# Minibinder against a Rhodococcus Clp N-terminal domain

The binder covers a mostly helical face of the Clp protease N-terminal domain-containing protein from Rhodococcus. Nonpolar side chains fill the middle of this face, and arginines and acids are scattered around them. Both the structures and the effects on binding described here were computed by a prediction model, not measured, and whether any design really binds is unknown.

Target: MQRPHPMGATVFERFTDQARRTVVLASETARAHHHDYLGTEHILLGLIREDDGAAARALESFDVSEAVIDSRLTTGYGEPARSGHIPFNRHARRILEQSLREPSLLGHERIGTEQILLALVDDRESTGARLLGEVLPVDFDQLRQHILREGTSKGYPQSWGWSRHTSPTSG

Starting minibinder: MTLEELIEELMKAFIKEAEKRGFVLDEKEKEKLREYLREALEDVAKGDEDEEDIEFTMDLSADTYIWQLILKR

A model of the two together, with the target as the first chain:
Amino acid sequence: MQRPHPMGATVFERFTDQARRTVVLASETARAHHHDYLGTEHILLGLIREDDGAAARALESFDVSEAVIDSRLTTGYGEPARSGHIPFNRHARRILEQSLREPSLLGHERIGTEQILLALVDDRESTGARLLGEVLPVDFDQLRQHILREGTSKGYPQSWGWSRHTSPTSG
Amino acid sequence: MTLEELIEELMKAFIKEAEKRGFVLDEKEKEKLREYLREALEDVAKGDEDEEDIEFTMDLSADTYIWQLILKR
């Protein structure tokens, strides 16, 4: 029996709606590619396709588009994807589980798309991280700093270069 | 606990979670959720996952399916 499962609540209660939609979009992506598994490459595309999320905005800032990543995925010829459940592979489960276990780096109680993206890039041997690294024009540390600097849904981090009070000039 | 009993407990938990968010599943949607959970559990049973991974995977699968239904509305 898994121990961290809250009584009467789903494990994903802490996820934002955008983060939950990311996983749905990942499942649809795996189905569209006729894969019988859901991996981190599908989660990456789900992050991009969830365009209301902070992860999509960050990736767009570096010209990482759905088309660029999708063109690098294999397509499973000869069989349609399963019409029902598509199992997560070990890497996909790991990054989702890791995003739940770590406090929000941005001070949020909820797990957003940016936390999923940060967990994805930490799993450097996964297919999603490899594909992202092939097209991203900066390294993963720079991507991380960009995400942290943008502050996202709750404001800006205190350590984000603000040794004195300054307001951003545009909204 | 039997497979069907686990599925029914998961059904109850996730239907209640959907209701908390303002989404009441109709009987056809509930039946589809049941079928989805059965498939997910069968897939997990084929793997070599430990108990903690199984529960996480089932929660992930149920949440994903409920959100698929919500998004289609």

Helix 3 of the binder supplied most of the starting contacts. F56 and L60 lay against the target's F12 and L96, while the binder's T64, Q68 and L71 reached the target's V24. Helix 1 touched T10, and helix 2 sat over H85.

## A40N and Q68Y

A40, on helix 2, packed against H85. Q68, near the end of helix 3, packed against the target's V24. The double mutant's predicted affinity was far lower, so the start remained the parent. The model could not place the interface reliably, which left no contacts to interpret. Both new side chains were bulkier than the old ones, a possible source of crowding, but the pair did not show which one did the harm.

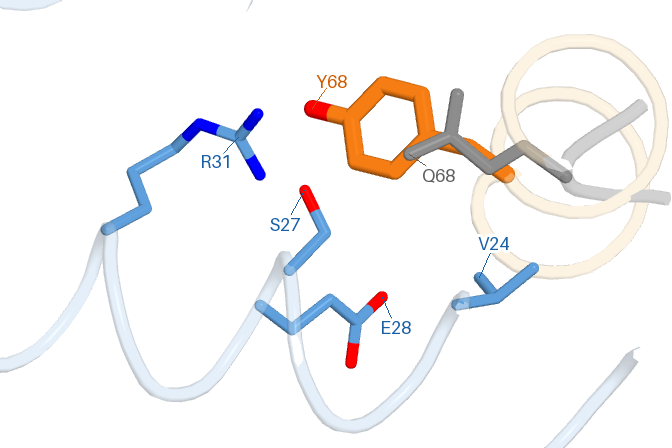
Q68Y is shown with the old side chain in gray, the new one in orange and the target's V24, S27, E28 and R31 in blue. Each close-up shows one of several predicted models, with close polar atoms joined by dashes; some don't hold up in repeat predictions, and the text doesn't count them.

## E39D and E49D

E39, on helix 2, hydrogen-bonded to the backbone of H85. E49, in the loop before helix 3, packed on R93 and formed a salt bridge with it. Predicted binding was stronger, and this mutant became the parent. D39 now hydrogen-bonded to S83 and packed on A81 and H85, while D49 kept its salt bridge. The shorter acids probably fitted well here without giving up their charge, though the two effects were not separated.

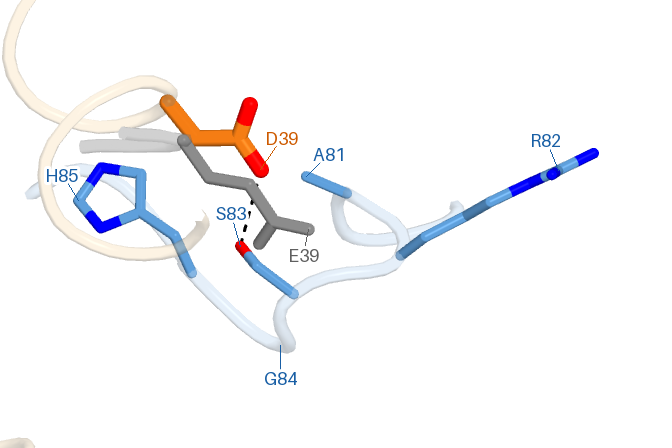
E39D is shown beside target residues A81, R82, S83, G84 and H85.

## V24T and S61T

The binder's V24, in the loop after helix 1, had no lasting target contact. S61, on helix 3, only grazed H85 and F88. The modelled interface deteriorated, and the parent stayed. T61 packed on H85, T24 still touched nothing, and the binder's E17 lost its packing on E13. The new contact at H85 evidently did not compensate, and the contacts do not explain why.

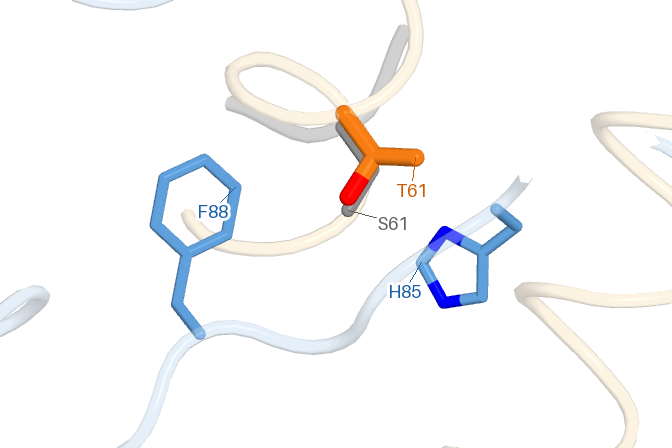
S61T is shown beside target residues H85 and F88.

## Y36H, E55L and T57V

Y36, on helix 2, packed on S83, G84 and H85. On helix 3, E55 formed a salt bridge with R3 and packed on M7, while T57 packed on R93. Predicted affinity dropped sharply, and the parent was kept. H36 held only H85, V57 still packed on R93, and L55 made no lasting contact. Losing the charge pair with R3 was a likely contributor, but the three mutations came together.

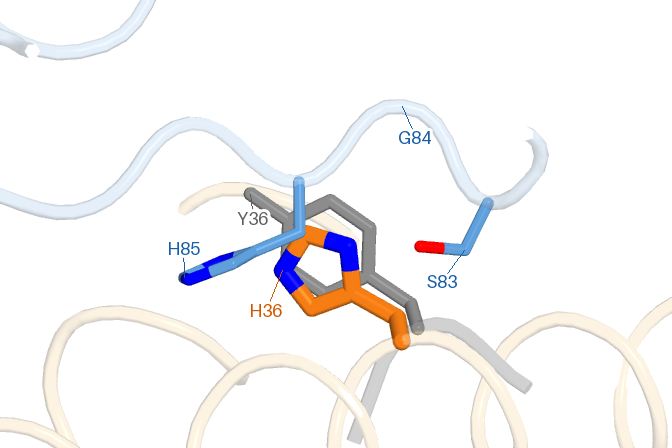
Y36H is shown beside target residues S83, G84 and H85.

## M58L

M58, on helix 3, had no lasting contact with the target. Even so, this single mutation left predicted binding weaker, and the parent was unchanged. L58 touched nothing either, and the only recorded loss was E17's packing on E13. The contacts give no clear reason.

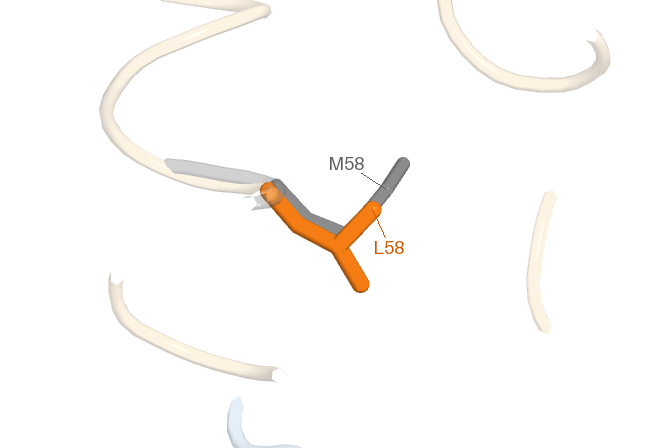
M58L is shown alone, as no target residue lies close enough to be drawn.

## F14Y, Y36H and D63M

F14, on helix 1, packed on A9. Y36 again covered S83, G84 and H85. D63, on helix 3, packed on F12 and formed a salt bridge with the target's R20. Predicted binding was improved, and the triple mutant became the parent. Y14 moved to F12, H36 kept only H85, and M63 packed on V11, F12, F15 and V23. The gain came despite the loss of two salt bridges, D63 to R20 and the binder's R21 to D17. A nonpolar side chain probably suited this greasy patch better than an acid, although the trial did not isolate D63M.

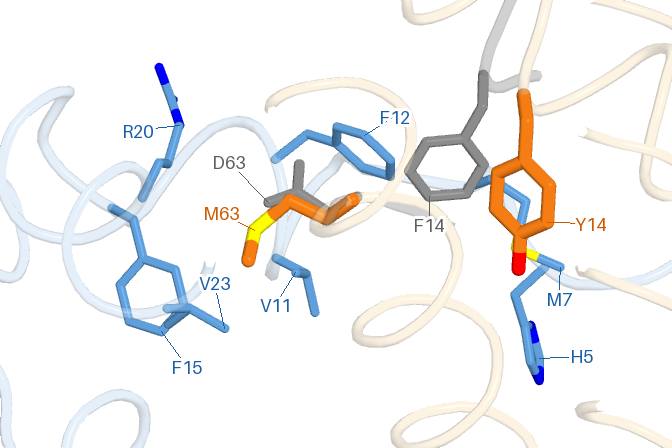
D63M and F14Y are shown beside target residues H5, M7, V11, F12, F15, R20 and V23.

## H36Y

This mutation restored the original tyrosine at position 36, where H36 packed on H85. Predicted affinity was essentially unchanged, and the parent was retained. Y36 regained S83 and G84 while keeping H85, and A40 packed on H85 as well. Either aromatic ring seemed to serve here, so the histidine had probably added little to the previous gain.

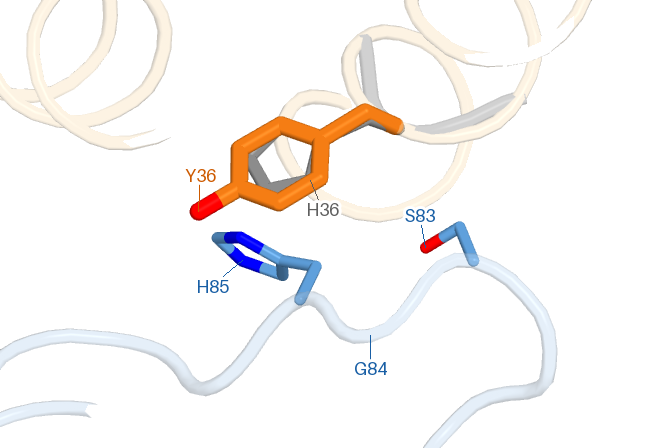
H36Y is shown beside target residues S83, G84 and H85.

## D53Y, A62K and Q68L

All three positions lie on helix 3. D53 sat near E97, a like charge, A62 brushed F12, and Q68 packed on the target's V24. Predicted binding was much weaker, and the parent stayed. No reliable placement emerged, so there were no new contacts to read. A lysine beside F12 may have put charge where the surroundings were nonpolar, but the blame could not be divided among the three.

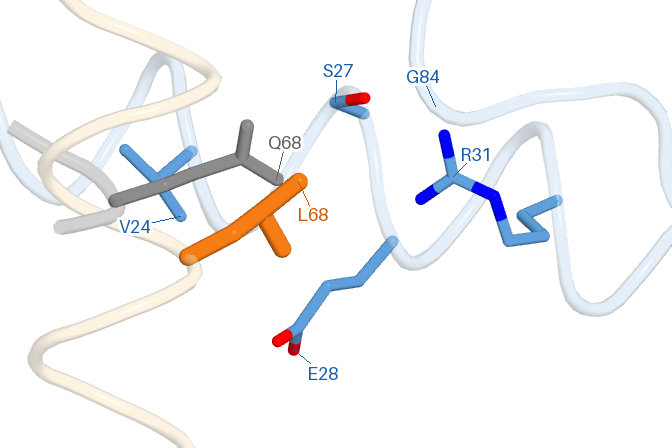
Q68L is shown beside target residues V24, S27, E28, R31 and G84.

## A40G and L60I

A40 lightly touched H85 from helix 2, and L60 packed on F88 and L96 from helix 3. The modelled interface deteriorated severely, and the parent was kept. The model again gave no dependable pose. Glycine offered no side chain to H85, and isoleucine presented the same bulk as leucine in a different shape. Either change might have mattered.

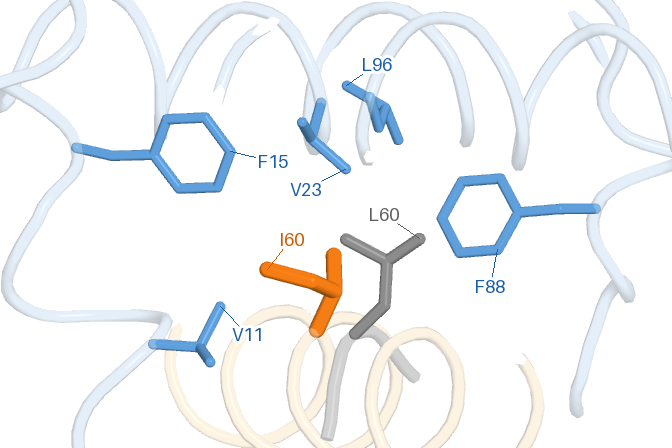
L60I is shown beside target residues V11, F15, V23, F88 and L96.

## Y14L, A40T and D59E

Y14 packed on F12, A40 brushed H85, and D59, on helix 3, packed on V11. Predicted affinity was far lower, and the parent remained in place. The whole pose shifted. L14 still packed on F12, T40 packed on H85, and E59 spread over M7, G8 and V11. Salt bridges formed from the binder's E17 to R20 and from its R21 to D17, but D39 lost S83 and H85, and D43 lost its hydrogen bond to H85. The weakened polar grip around H85 probably outweighed those gains, whichever mutation caused the shift.

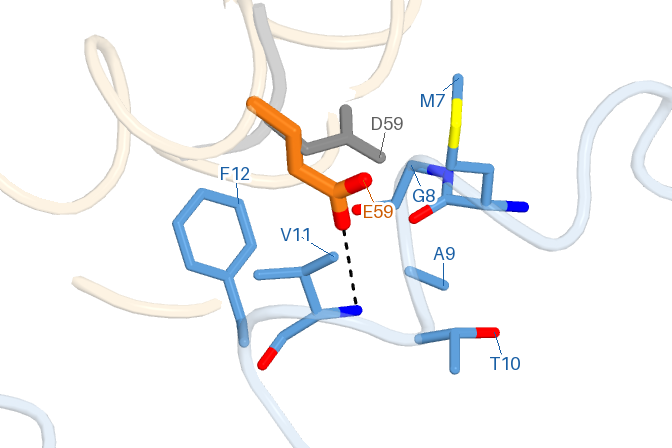
D59E is shown beside target residues M7, G8, A9, T10, V11 and F12.

## E17V

E17, on helix 1, lightly touched G8, A9 and F12. Predicted binding was stronger, and this single mutant became the parent. V17 made no lasting contact of its own, so the benefit did not come from a visible new one. It may have come from removing a charge that had no partner beside a largely nonpolar stretch.

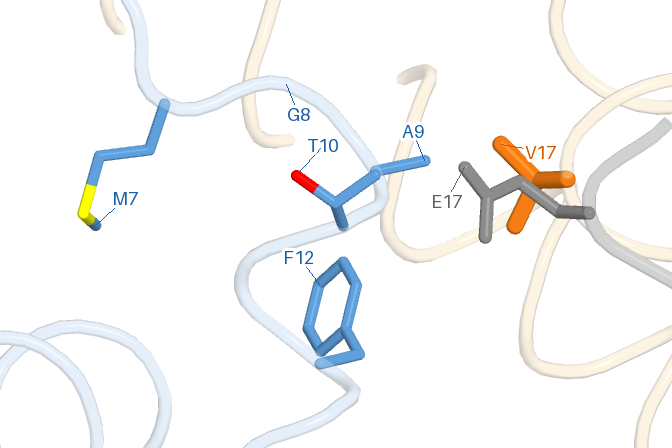
E17V is shown beside target residues M7, G8, A9, T10 and F12.

## Q68Y

Here the tyrosine at position 68 was tried on its own. Q68 packed on the target's V24. Predicted affinity was lower, and the parent held. Y68 still packed on V24, so the contact survived the change. The bulkier aromatic ring probably fitted less well than glutamine.

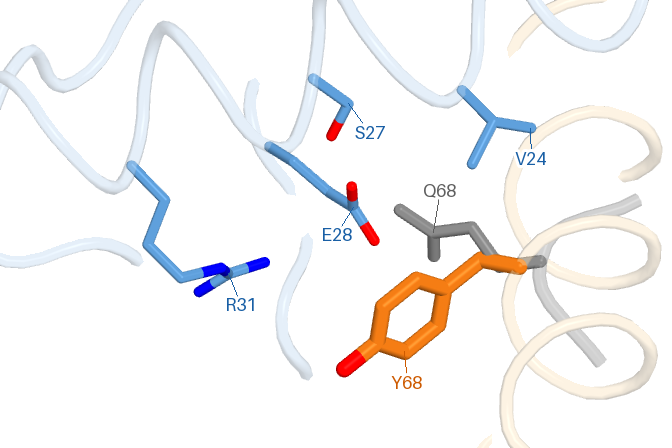
Q68Y, as a single mutation, is shown beside target residues V24, S27, E28 and R31.

## D39H, F56H and Q68M

D39, on helix 2, hydrogen-bonded to S83 and packed on H85. On helix 3, F56 packed on F12, R93, L96, E97 and L100, and Q68 packed on the target's V24. Predicted binding was greatly reduced, and the parent was unchanged. The interface could not be placed with any certainty. Histidine is more polar than phenylalanine, so F56H probably suited the nonpolar site poorly, but the other two mutations may have contributed.

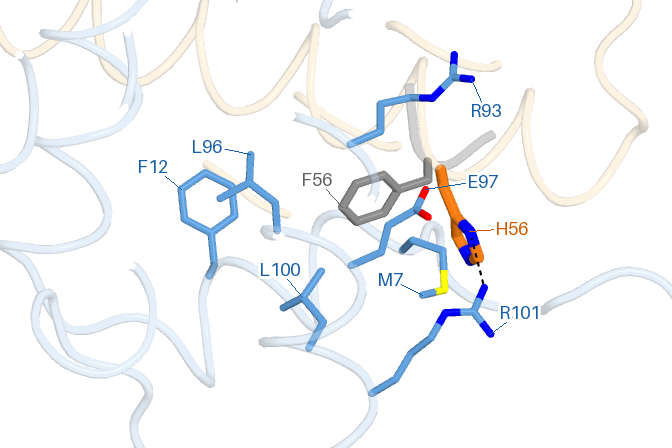
F56H is shown beside target residues M7, F12, R93, L96, E97, L100 and R101.

## W67T

W67, on helix 3, packed on F12, F15, R20 and V23. The modelled interface improved, and this mutant became the parent. T67 packed on the target's R20 and V24, and the neighboring I70 now packed on F12. The smaller side chain probably made room for I70, a fair exchange for the lost tryptophan contacts.

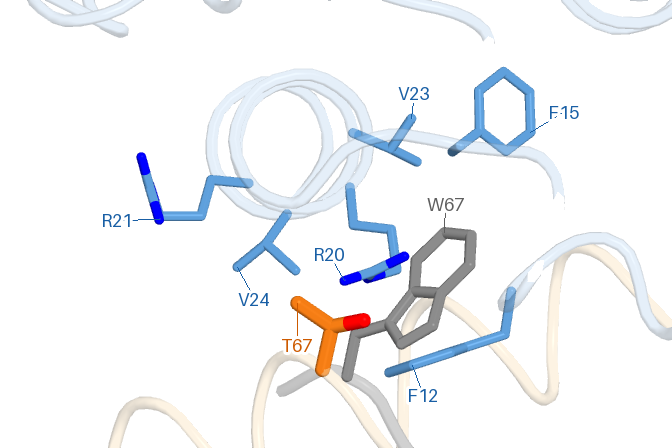
W67T is shown beside target residues F12, F15, R20, R21, V23 and V24.

## D43R and T64V

D43, on helix 2, hydrogen-bonded to H85 and packed on P87. T64, on helix 3, packed on V23 and the target's V24. Predicted binding was about the same, and the parent was kept. R43 hydrogen-bonded to the backbone of H85 but sat near R82, a like charge. V64 only skimmed its neighbors. E52 gained a salt bridge with R93, while D39 lost S83 and H85. These gains and losses probably offset each other.

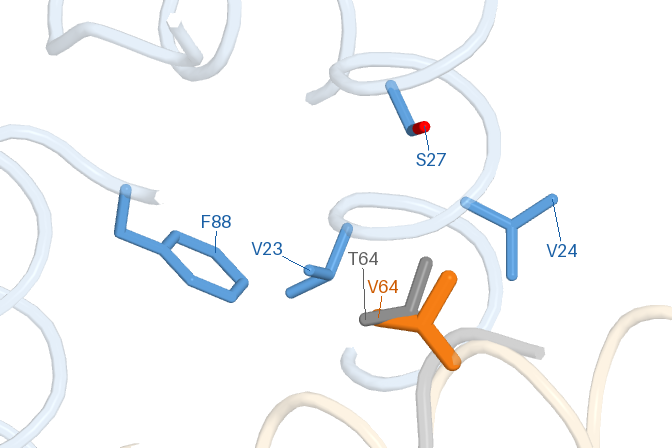
T64V is shown beside target residues V23, V24, S27 and F88.

## The final design

The W67T mutant was the overall best. It carried F14Y, E17V, Y36H, E39D, E49D, D63M and W67T, and its predicted binding was far stronger than the start's.

Final design: MTLEELIEELMKAYIKVAEKRGFVLDEKEKEKLREHLRDALEDVAKGDDDEEDIEFTMDLSAMTYITQLILKR

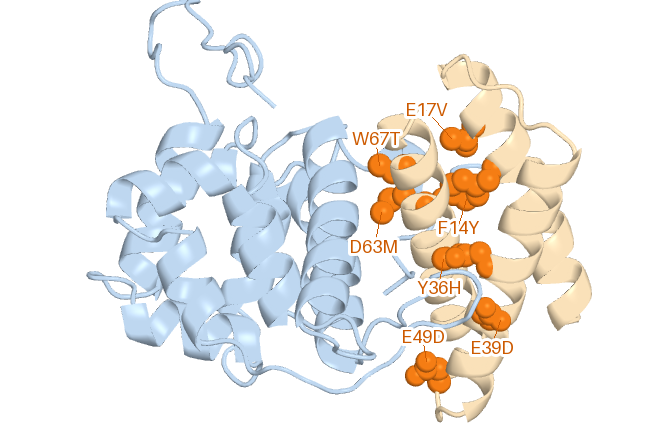
The whole final complex is shown with the target in pale blue, the binder in pale orange and the side chains that differ from the start as orange spheres.

## What this target wants from a binder

The predictions favored a nonpolar core on helix 3. F56, L60 and M63 covered V11, F12, F15, F88, L96 and L100. The trials that altered F56 or L60 fell sharply, though always alongside other mutations. Position 67 favored a small threonine over tryptophan, and position 68 favored glutamine: tyrosine was worse even alone, while leucine and methionine appeared only in poor combinations.

On helix 1, the predictions favored an uncharged residue at 17 and accepted tyrosine at 14, near F12. On helix 2, a short acid at 39 suited S83 and H85, and either histidine or tyrosine served at 36. Alanine at 40 was the safest choice, since asparagine, glycine and threonine all appeared in much weaker mutants, never alone.

Around the rim, acids suited the target's arginines: D48 paired with R90, D49 with R93 and E52 with R3. The binder's K20 and R21 paired with E13 and D17.

The predictions advised against putting charge into the nonpolar center, adding bulk at 68 or trading away acids near R3. They also advised care with M58, where even a mild change weakened predicted binding without a visible cause.